# Side-chain requirements of a minibinder against Q9YDZ1

The target was the protein with UniProt accession Q9YDZ1, or possibly one domain of it, with the sequence: MVQGLPGEFEDYLYRVIASLYRYAERLVVVDYPSSPTRRSIDLIVSLPGSRVVLIKAIYDASLISKKEVEELSAVANSLGVSAVIIAERMGREDLLTGVVYDRYGVNMVNLETFENFVSGREEVYVTRYKDIYTVSISSEKLREKRLEKGLSLGHLAYMLKTSRKSIYEYERGVMSPSVEKAEKLVDILGEEILEPIDILTSPRKPVSKRDFDKPEEALVGEKLLELGFKVSHAKRTVVDLVAGRSGEEGVGSRIMIVVKRSREGRERMMSRIMKGVKMGSILSSSLYAVVNREEKSLIKDIDYTKTIVKDVREFINDVSRGRVEENEE

The starting design was a helical minibinder of 95 residues: SPEELEEAIERIYEAMRIPHRAFERAEQGRLEEAMEKYREAVRILEEVLKELEKILPRIDSEEEREQIERVIEFLREAIELYLEFVEELEKQRGE

The predicted pose of the binder on its target:
């Protein structure tokens, strides 16, 4: 690195990298755009079991806007991978170890929680829901253990100093108990009623508006949608479009696209392409650079061994034929 | 009016789907049909462009004016792109 990034942001990102290096099979740093508060993705990690996770890493999550998080979520959803925010605080509030928070529909945990989860040292059971902390319980095991103890809904409600309706709702999975109630439930029924949270479940986001910046993006995006891909337009990372499609066996195909921007010089586009190659490698995704015919000579010197350079018509033909040639097992 | 802009955007996106059929025709060697599809899309985009240019002087808000100007620029770029597709197909046919 020829020039350092802002100290506080880079210090935390390096701490996250150092922590996750020993658990990740692969790790790619995404450092574009250069401003940490304007990027939607900071890291991509591949974990054992073929789990790929897009990570936003920032010490104080209040510095991330809704736009960055929504892009993180949309990109993860389109690619069929997980997303998580790793942070130590949210404004004035420190994030507690062992607690899952929500930031605009994406799971948020502190670094210790994430590390304990991926290493297998500890499960996560607690969610911050609105303004209270709730505990994840197995509705089935709750009912089973209550019946084993010979307790009616009313008896258990009395012991917890709560309503029969609350116990019923816990057993139906409609409601999760507060930490205080869950501690009493565990004291009475045992720890077997606890249900671990998978913090790597990506929240689903509806296909967003088709807010494309250039007609080439619109043509490409609409064709990919027609071919059955989930497609997202990205403005806060190295690529402009991401697309993913599940096969019958799960993972299908992934495509990432860099489109030359109107005022973008050759050097900036080259930088995005080179960074996109790294992203594509860990995501097992094709990377395309889509330019018009006039612009092709501008990027002619790019290392084409890892990037496919096309105009819009050539791209459309390739993906149409690739649909026939997709890897099927 | 907001309704007029919304209707214009819908027409733009419908027109952006027409090239998919043109790509198919061109891939099959049906160059005349492909060119006609591109020209159809251009006609629609040109109509929307003219409508937006009529609306633009009536807009008081700087913010809304900038939005419409960006859409107009998008339309000009799309029209140019589709005409480039036609030119490429004409070259193919003539060779």
């Amino acid at each position: 690195m020829v020039q350092g990034l802002p100290g506080e942001f880079e210090d935390y990102l390096y701490r996250v990298i150092a922590s996750l290096y020993r658990y990740a099979e692969r790790l790619v740093v995404v450092d574009y755009p250069s401003s940490p508060t304007r990027r939607s993705i900071d890291l991509i990690v591949s974990l054992p079991g073929s789990r790929v996770v897009l990570i936003k890493a920032i010490y104080d999550a209040s510095l991330i806007s809704k736009k960055e998080v929504e892009e993180l979520s949309a990109v993860a959803n389109s690619l069929g991978v997980s997303a998580v925010i790793i942070a130590e605080r949210m404004g004035r509030e420190d994030l507690l170890t062992g607690v899952v928070y929500d930031r605009y529909g994406v799971n948020m945990v502190n670094l210790e929680t994430f590390e304990n989860f991926v290493s297998g040292r500890e499960e996560v059971y607690v969610t911050r829901y609105k303004d209270i902390y709730t505990v994840s319980i197995s509705s089935e095991k709750l009912r089973e253990k209550r019946l084993e103890k010979g307790l009616s809904l009313g008896h258990l409600a009395y012991m917890l100093k709560t309503s029969r309706k609350s116990i019923y709702e816990y057993e139906r999975g409609v409601m999760s108990p507060s930490v205080e109630k869950a501690e009493k439930l565990v004291d009475i029924l045992g720890e077997e009623i606890l249900e671990p949270i998978d913090i790597l479940t990506s929240p689903r986001k509806p296909v967003s508006k088709r807010d494309f910046d250039k007609p080439e993006e619109a043509l490409v995006g609409e064709k990919l949608l027609e071919l059955g891909f989930k497609v997202s337009h990205a403005k806060r990372t190295v690529v402009d479009l991401v697309a993913g499609r599940s096969g019958e066996e799960g993972v299908g195909s992934r495509i990432m696209i860099v489109v030359k921007r109107s005022r973008e010089g050759r050097e900036r586009m080259m930088s995005r392409i080179m960074k996109g190659v790294k992203m594509g490698s860990i995501l097992s995704s094709s990377l395309y650079a889509v330019v018009n015919r006039e612009e092709k000579s501008l990027i002619k010197d790019i290392d084409y061994t890892k990037t496919i350079v096309k105009d819009v018509r050539e791209f459309i033909n390739d993906v149409s034929r690739g649909r026939v040639e997709e890897n099927e097992e | 009016s907001p309704e007029e802009l919304e209707e214009a955007i819908e027409r733009i996106y419908e027109a952006m789907r027409i090239p998919h059929r043109a790509f198919e025709r061109a891939e099959q060697g049906r160059l005349e049909e492909a060119m006609e599809k591109y020209r159809e899309a251009v006609r629609i985009l040109e109509e929307v462009l003219k409508e937006l240019e009529k609306i633009l002087p009536r807009i008081d808000s700087e913010e809304e004016r900038e939005q419409i100007e960006r859409v107009i620029e998008f339309l000009r770029e799309a029209i140019e792109l589709y005409l480039e597709f036609v030119e490429e197909l004409e070259k193919q046919r003539g060779e």

The site centred on a target helix that presented nonpolar Pro215, Ala218 and Leu219, followed by charged Glu222, Lys223 and Glu226. It was flanked by a target loop bearing Arg210 and Phe212, and by another target helix bearing Arg313, Ile316 and Arg321. The binder met this surface with its first and third helices.

All structures were predicted, and the outcomes were computed from their interfaces rather than measured. Each trial modified the incumbent, the best design up to that point, and was judged against it.

## The charged end of the central target helix

In trial 1, His20→Lys was predicted to be damaging. Binder His20 had rested against target Glu222 and Lys223 and formed a hydrogen bond with Glu226. The lysine variant could not be placed reliably on the target, so its contacts could not be interpreted. A positive charge beside target Lys223 may have been unfavourable despite the acidic residues nearby.

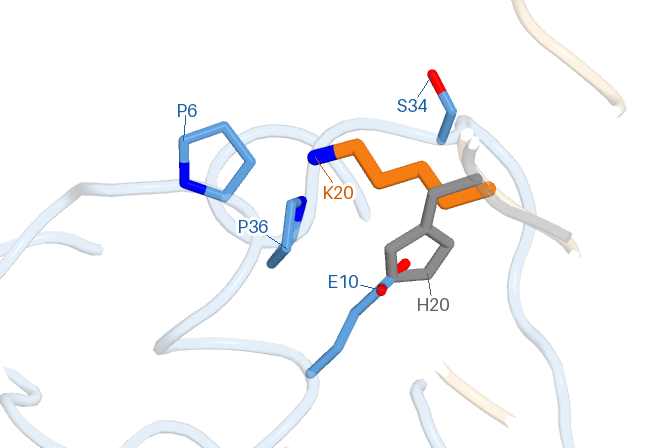
His20→Lys is shown with the old binder laid onto the new pose, the old side chain in gray, the new one in orange, and target Pro6, Glu10, Ser34 and Pro36 in blue. In every panel, a dashed line is a polar contact in that particular model; only those that persist from model to model count as bonds in the text.

Trial 2 tested His20→Gln, which was also predicted to be damaging. Again, no dependable binding arrangement emerged. Because glutamine is neutral, charge repulsion could not account for both results. A broader inference was that flexible, polar side chains substituted poorly for the packing of the histidine ring. The starting design remained the incumbent.

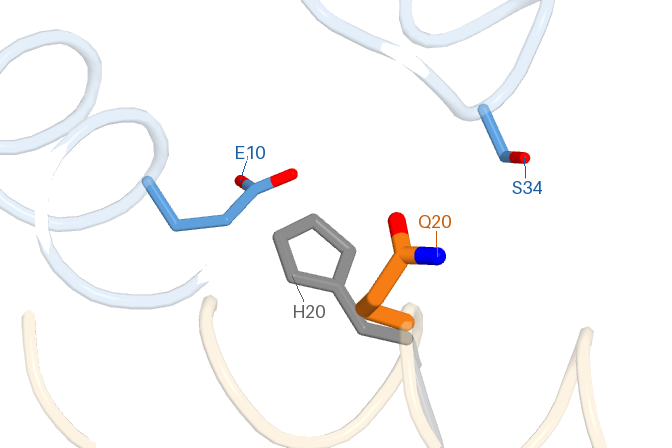
His20→Gln is shown with the old binder superposed on the new pose, together with target Glu10 and Ser34.

His20→Ile + Ala26→Glu, in trial 3, was predicted to be strongly advantageous. Binder Ile20 kept the packing against target Glu222 and Lys223 while giving up the hydrogen bond to Glu226. Binder Glu26 formed a salt bridge with target Arg313, where alanine had made no consistent contact.

Charged side chains have hydrocarbon stems, which may have offered isoleucine a suitable surface, and the new charge pair may have secured the flanking helix. Neither edit was tested alone, so the gain could not be divided between them. Both were carried forward.

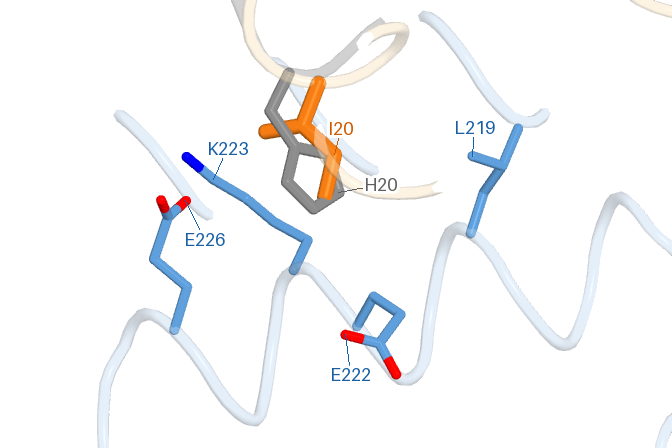
His20→Ile is shown among target Leu219, Glu222, Lys223 and Glu226.

## The nonpolar centre and the flanking helix

For Met16→Phe, in trial 4, the prediction was that the edit would be tolerated. Binder Met16 had touched target Phe212, Ala218 and Glu222, whereas the ring lay against Phe212, Pro215, Ala218 and Leu219. Meanwhile, binder Phe74 lost its contact with target Ala218. The larger residue may therefore have redistributed the packing without improving it, and methionine was retained.

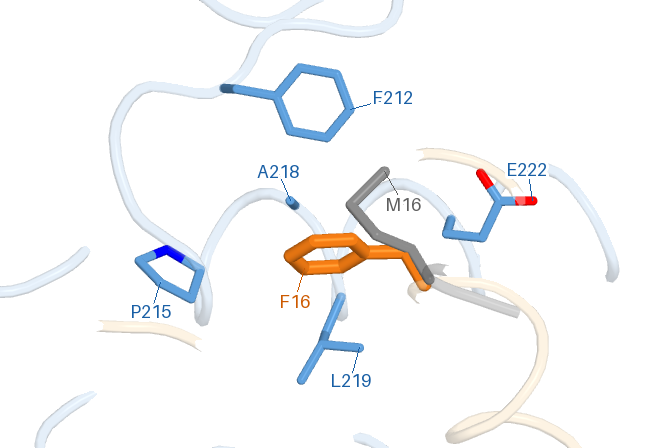
Met16→Phe is shown with target Phe212, Pro215, Ala218, Leu219 and Glu222.

Trial 5 introduced Glu27→Ser, with essentially no predicted effect. The salt bridge from binder Glu27 to target Arg321 disappeared, and serine found no steady partner. That bridge may have contributed little, as is common for charge pairs exposed to water, or a hydrogen bond gained between binder Tyr13 and the backbone of target Arg210 may have compensated. The incumbent was unchanged.

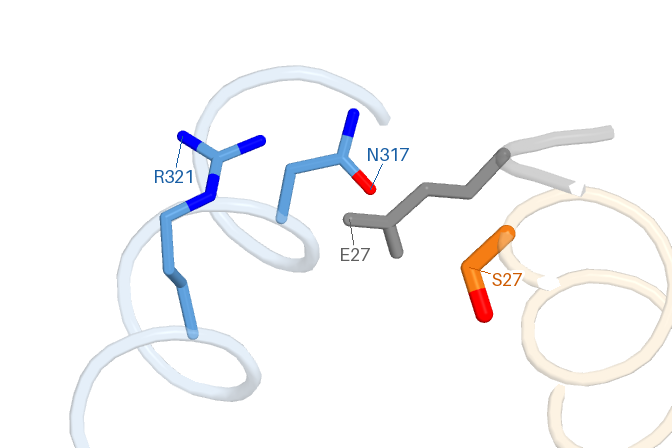
Glu27→Ser is shown beside target Asn317 and Arg321.

Phe85→Tyr, on the binder's third helix, was predicted to be tolerated in trial 6. Both rings lay against target Arg313, and the added hydroxyl made no hydrogen bond to the target. Elsewhere, binder Tyr13 gained hydrogen bonds to the backbone of the target loop, while binder Ile9 and Ile12 lost touch with target Phe212. These changes may have offset one another, and the edit was not kept.

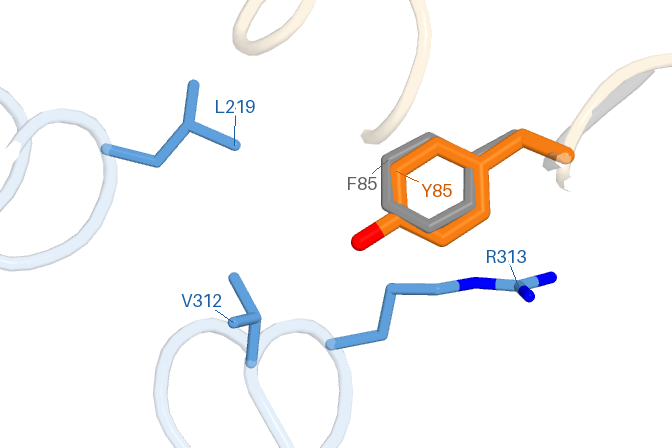
Phe85→Tyr is shown near target Leu219, Val312 and Arg313.

In trial 7, Met16→Ile was predicted to be advantageous. Methionine had reached target Phe212, Ala218 and Glu222, but isoleucine touched only Glu222, so the contacts did not explain the gain. One possibility was that a compact, branched side chain lost less freedom on binding than flexible methionine, without the bulk of phenylalanine. Ile16 joined Ile20 and Glu26 in the incumbent.

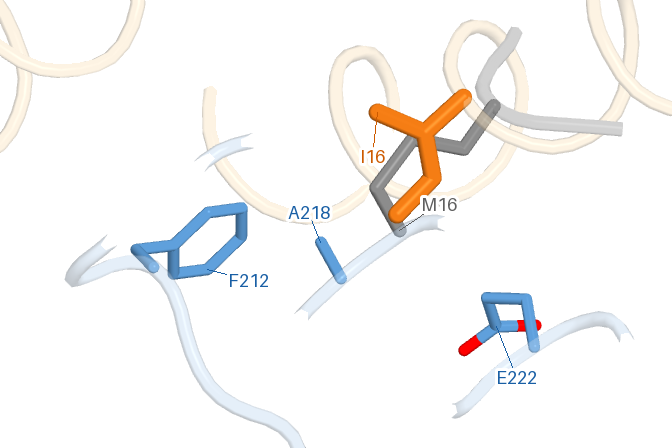
Met16→Ile is shown with target Phe212, Ala218 and Glu222.

## The surface from target Phe212 to Leu219

Trial 8 examined Pro19→Ile, an edit predicted to be neutral. Both residues contacted target Leu219, and binder Ile16 now also reached target Ala218 and Leu219. Replacing a proline within a helix often helps, because proline cannot donate a backbone hydrogen bond. Any such benefit here may have been cancelled by the larger side chain, and Pro19 stayed.

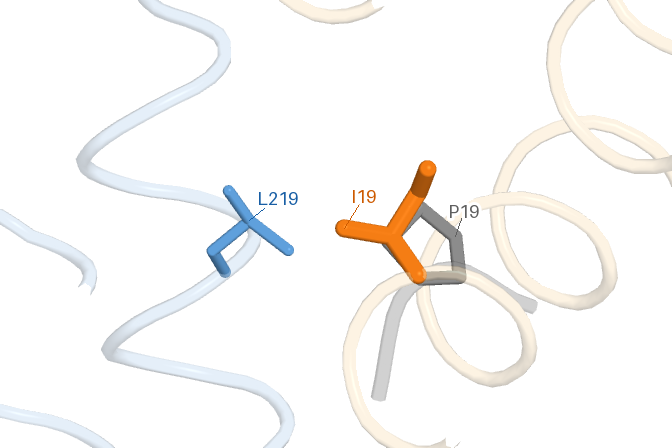
Pro19→Ile is shown next to target Leu219.

Phe74→Leu, in trial 9, was predicted to be damaging. The ring of binder Phe74 had spanned target Phe212, Lys214, Pro215 and Ala218, where the loop entered the central helix. Leucine kept the loop contacts but no longer reached Pro215 or Ala218. A broad aromatic face appeared better able to cover this junction, and phenylalanine was retained.

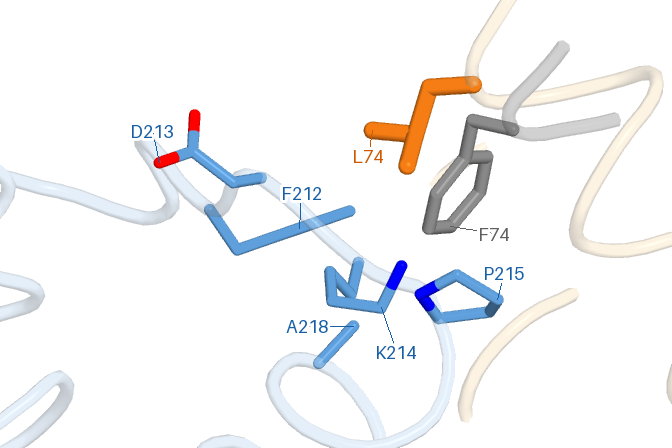
Phe74→Leu is shown with target Phe212, Asp213, Lys214, Pro215 and Ala218.

In trial 10, Pro19→His was predicted to be severely damaging. Histidine still touched target Leu219, and binder Glu10 even gained a salt bridge with target Arg210, so the contacts alone did not account for the loss. A bulky, polar ring was plausibly a poor match for leucine, which could offer its nitrogens no side-chain hydrogen bond. The edit was discarded.

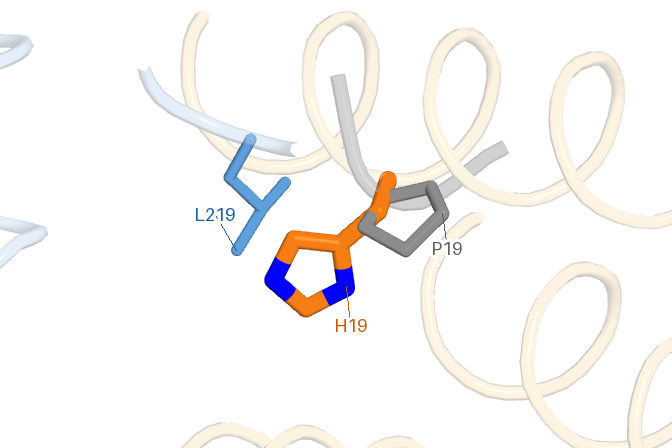
Pro19→His is shown next to target Leu219.

Trial 11 tested Pro19→Val, which was predicted to be advantageous. Valine preserved the contact with target Leu219, binder Ile16 gained packing against target Ala218 and Leu219, and binder Arg17 settled against target Glu222.

Isoleucine at position 19 had also removed the proline and brought the same gains for Ile16, yet had been neutral. The series thus suggested a close limit on size, with a small nonpolar residue fitting best. Val19 was carried forward.

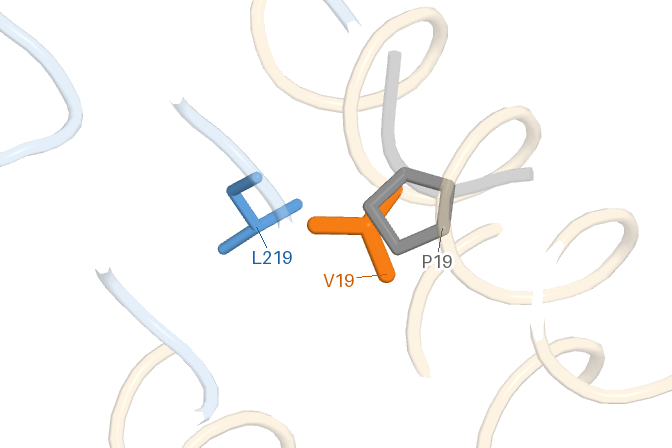
Pro19→Val is shown next to target Leu219.

## The margins of the interface

Glu27→Arg, in trial 12, was predicted to be tolerated. In the incumbent, binder Glu27 had formed a hydrogen bond with target Asn317 and a salt bridge with target Arg321. Arginine still lay against Asn317, but lost both polar interactions and placed a like charge near Arg321. Together with the serine result, this charge reversal implied that little depended on position 27. Glutamate was kept.

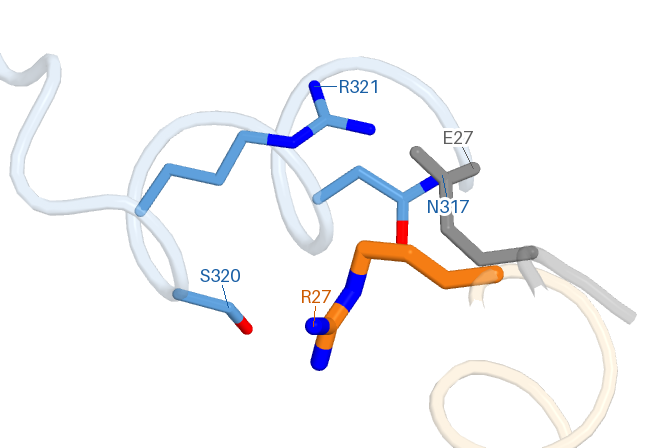
Glu27→Arg is shown with target Asn317, Ser320 and Arg321.

Trial 13 combined Phe23→His + Leu81→Tyr, with no appreciable change in predicted binding. Binder Phe23 had contacted target Leu219, Arg313 and Ile316, and histidine lost the first of these while adding a hydrogen bond to Asn317. Binder Tyr81 covered target Pro215 and Glu216, as leucine had. The hydrogen bond may have made up for lost packing, although opposing effects of the two edits could not be excluded. Neither was adopted.

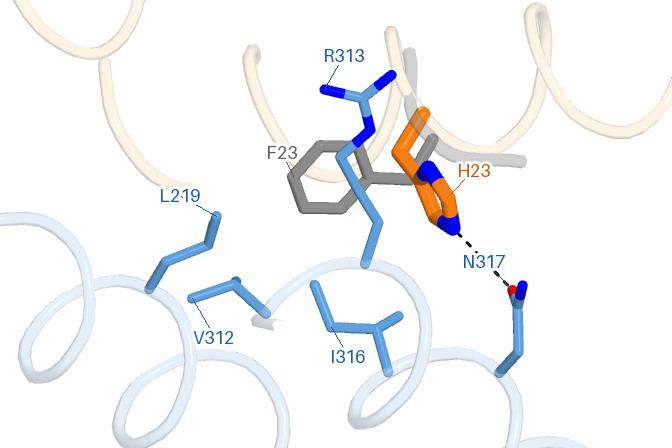
Phe23→His is shown among target Leu219, Val312, Arg313, Ile316 and Asn317.

In trial 14, Tyr13→Lys was predicted to be tolerated. Binder Tyr13 had lain against target Arg210, Phe212 and Glu222, whereas lysine touched only Phe212. Its hydrocarbon stem may have replaced part of the ring's packing, helped by a new contact between binder Ile16 and target Phe212. The incumbent stood.

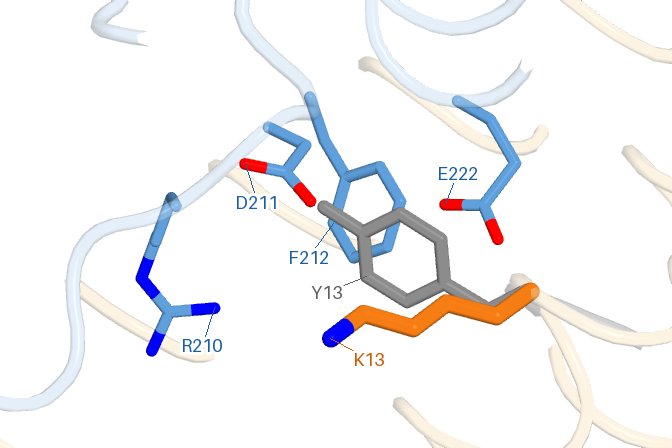
Tyr13→Lys is shown with target Arg210, Asp211, Phe212 and Glu222.

## The interface as a whole

The best design overall was that of trial 11, which carried Met16→Ile + Pro19→Val + His20→Ile + Ala26→Glu. It ranked far above the starting design, and its interface was predicted with confidence.

Its sequence was: SPEELEEAIERIYEAIRIVIRAFEREEQGRLEEAMEKYREAVRILEEVLKELEKILPRIDSEEEREQIERVIEFLREAIELYLEFVEELEKQRGE

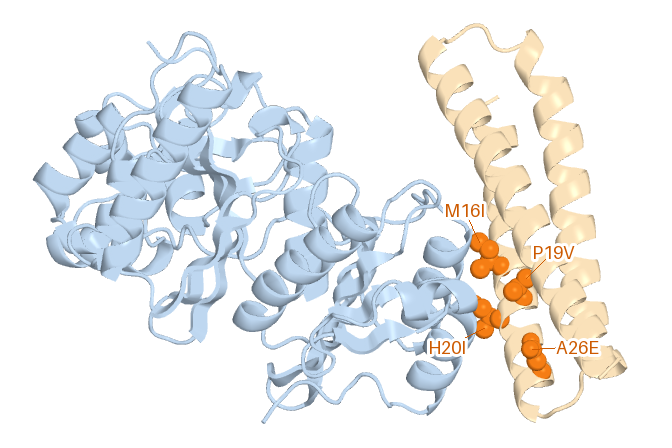
The whole final complex is shown with the target in pale blue, the binder in pale orange, and the side chains that differ from the start as orange spheres.

The predictions favoured compact, branched, nonpolar side chains along the central target helix: isoleucine at binder position 16, over target Ala218, Leu219 and Glu222, and valine at position 19, against Leu219. They also favoured the pairing of binder Ile20, against target Glu222 and Lys223, with binder Glu26, opposite target Arg313. On the binder's third helix, they preferred aromatic Phe74 across the junction of the target's loop and helix.

Binder positions 13, 27 and 85 accepted the substitutions tried, as did 23 and 81 when changed together. The choices to avoid, according to the predictions, were lysine or glutamine at binder position 20, leucine in place of the ring at position 74 and, above all, histidine at position 19.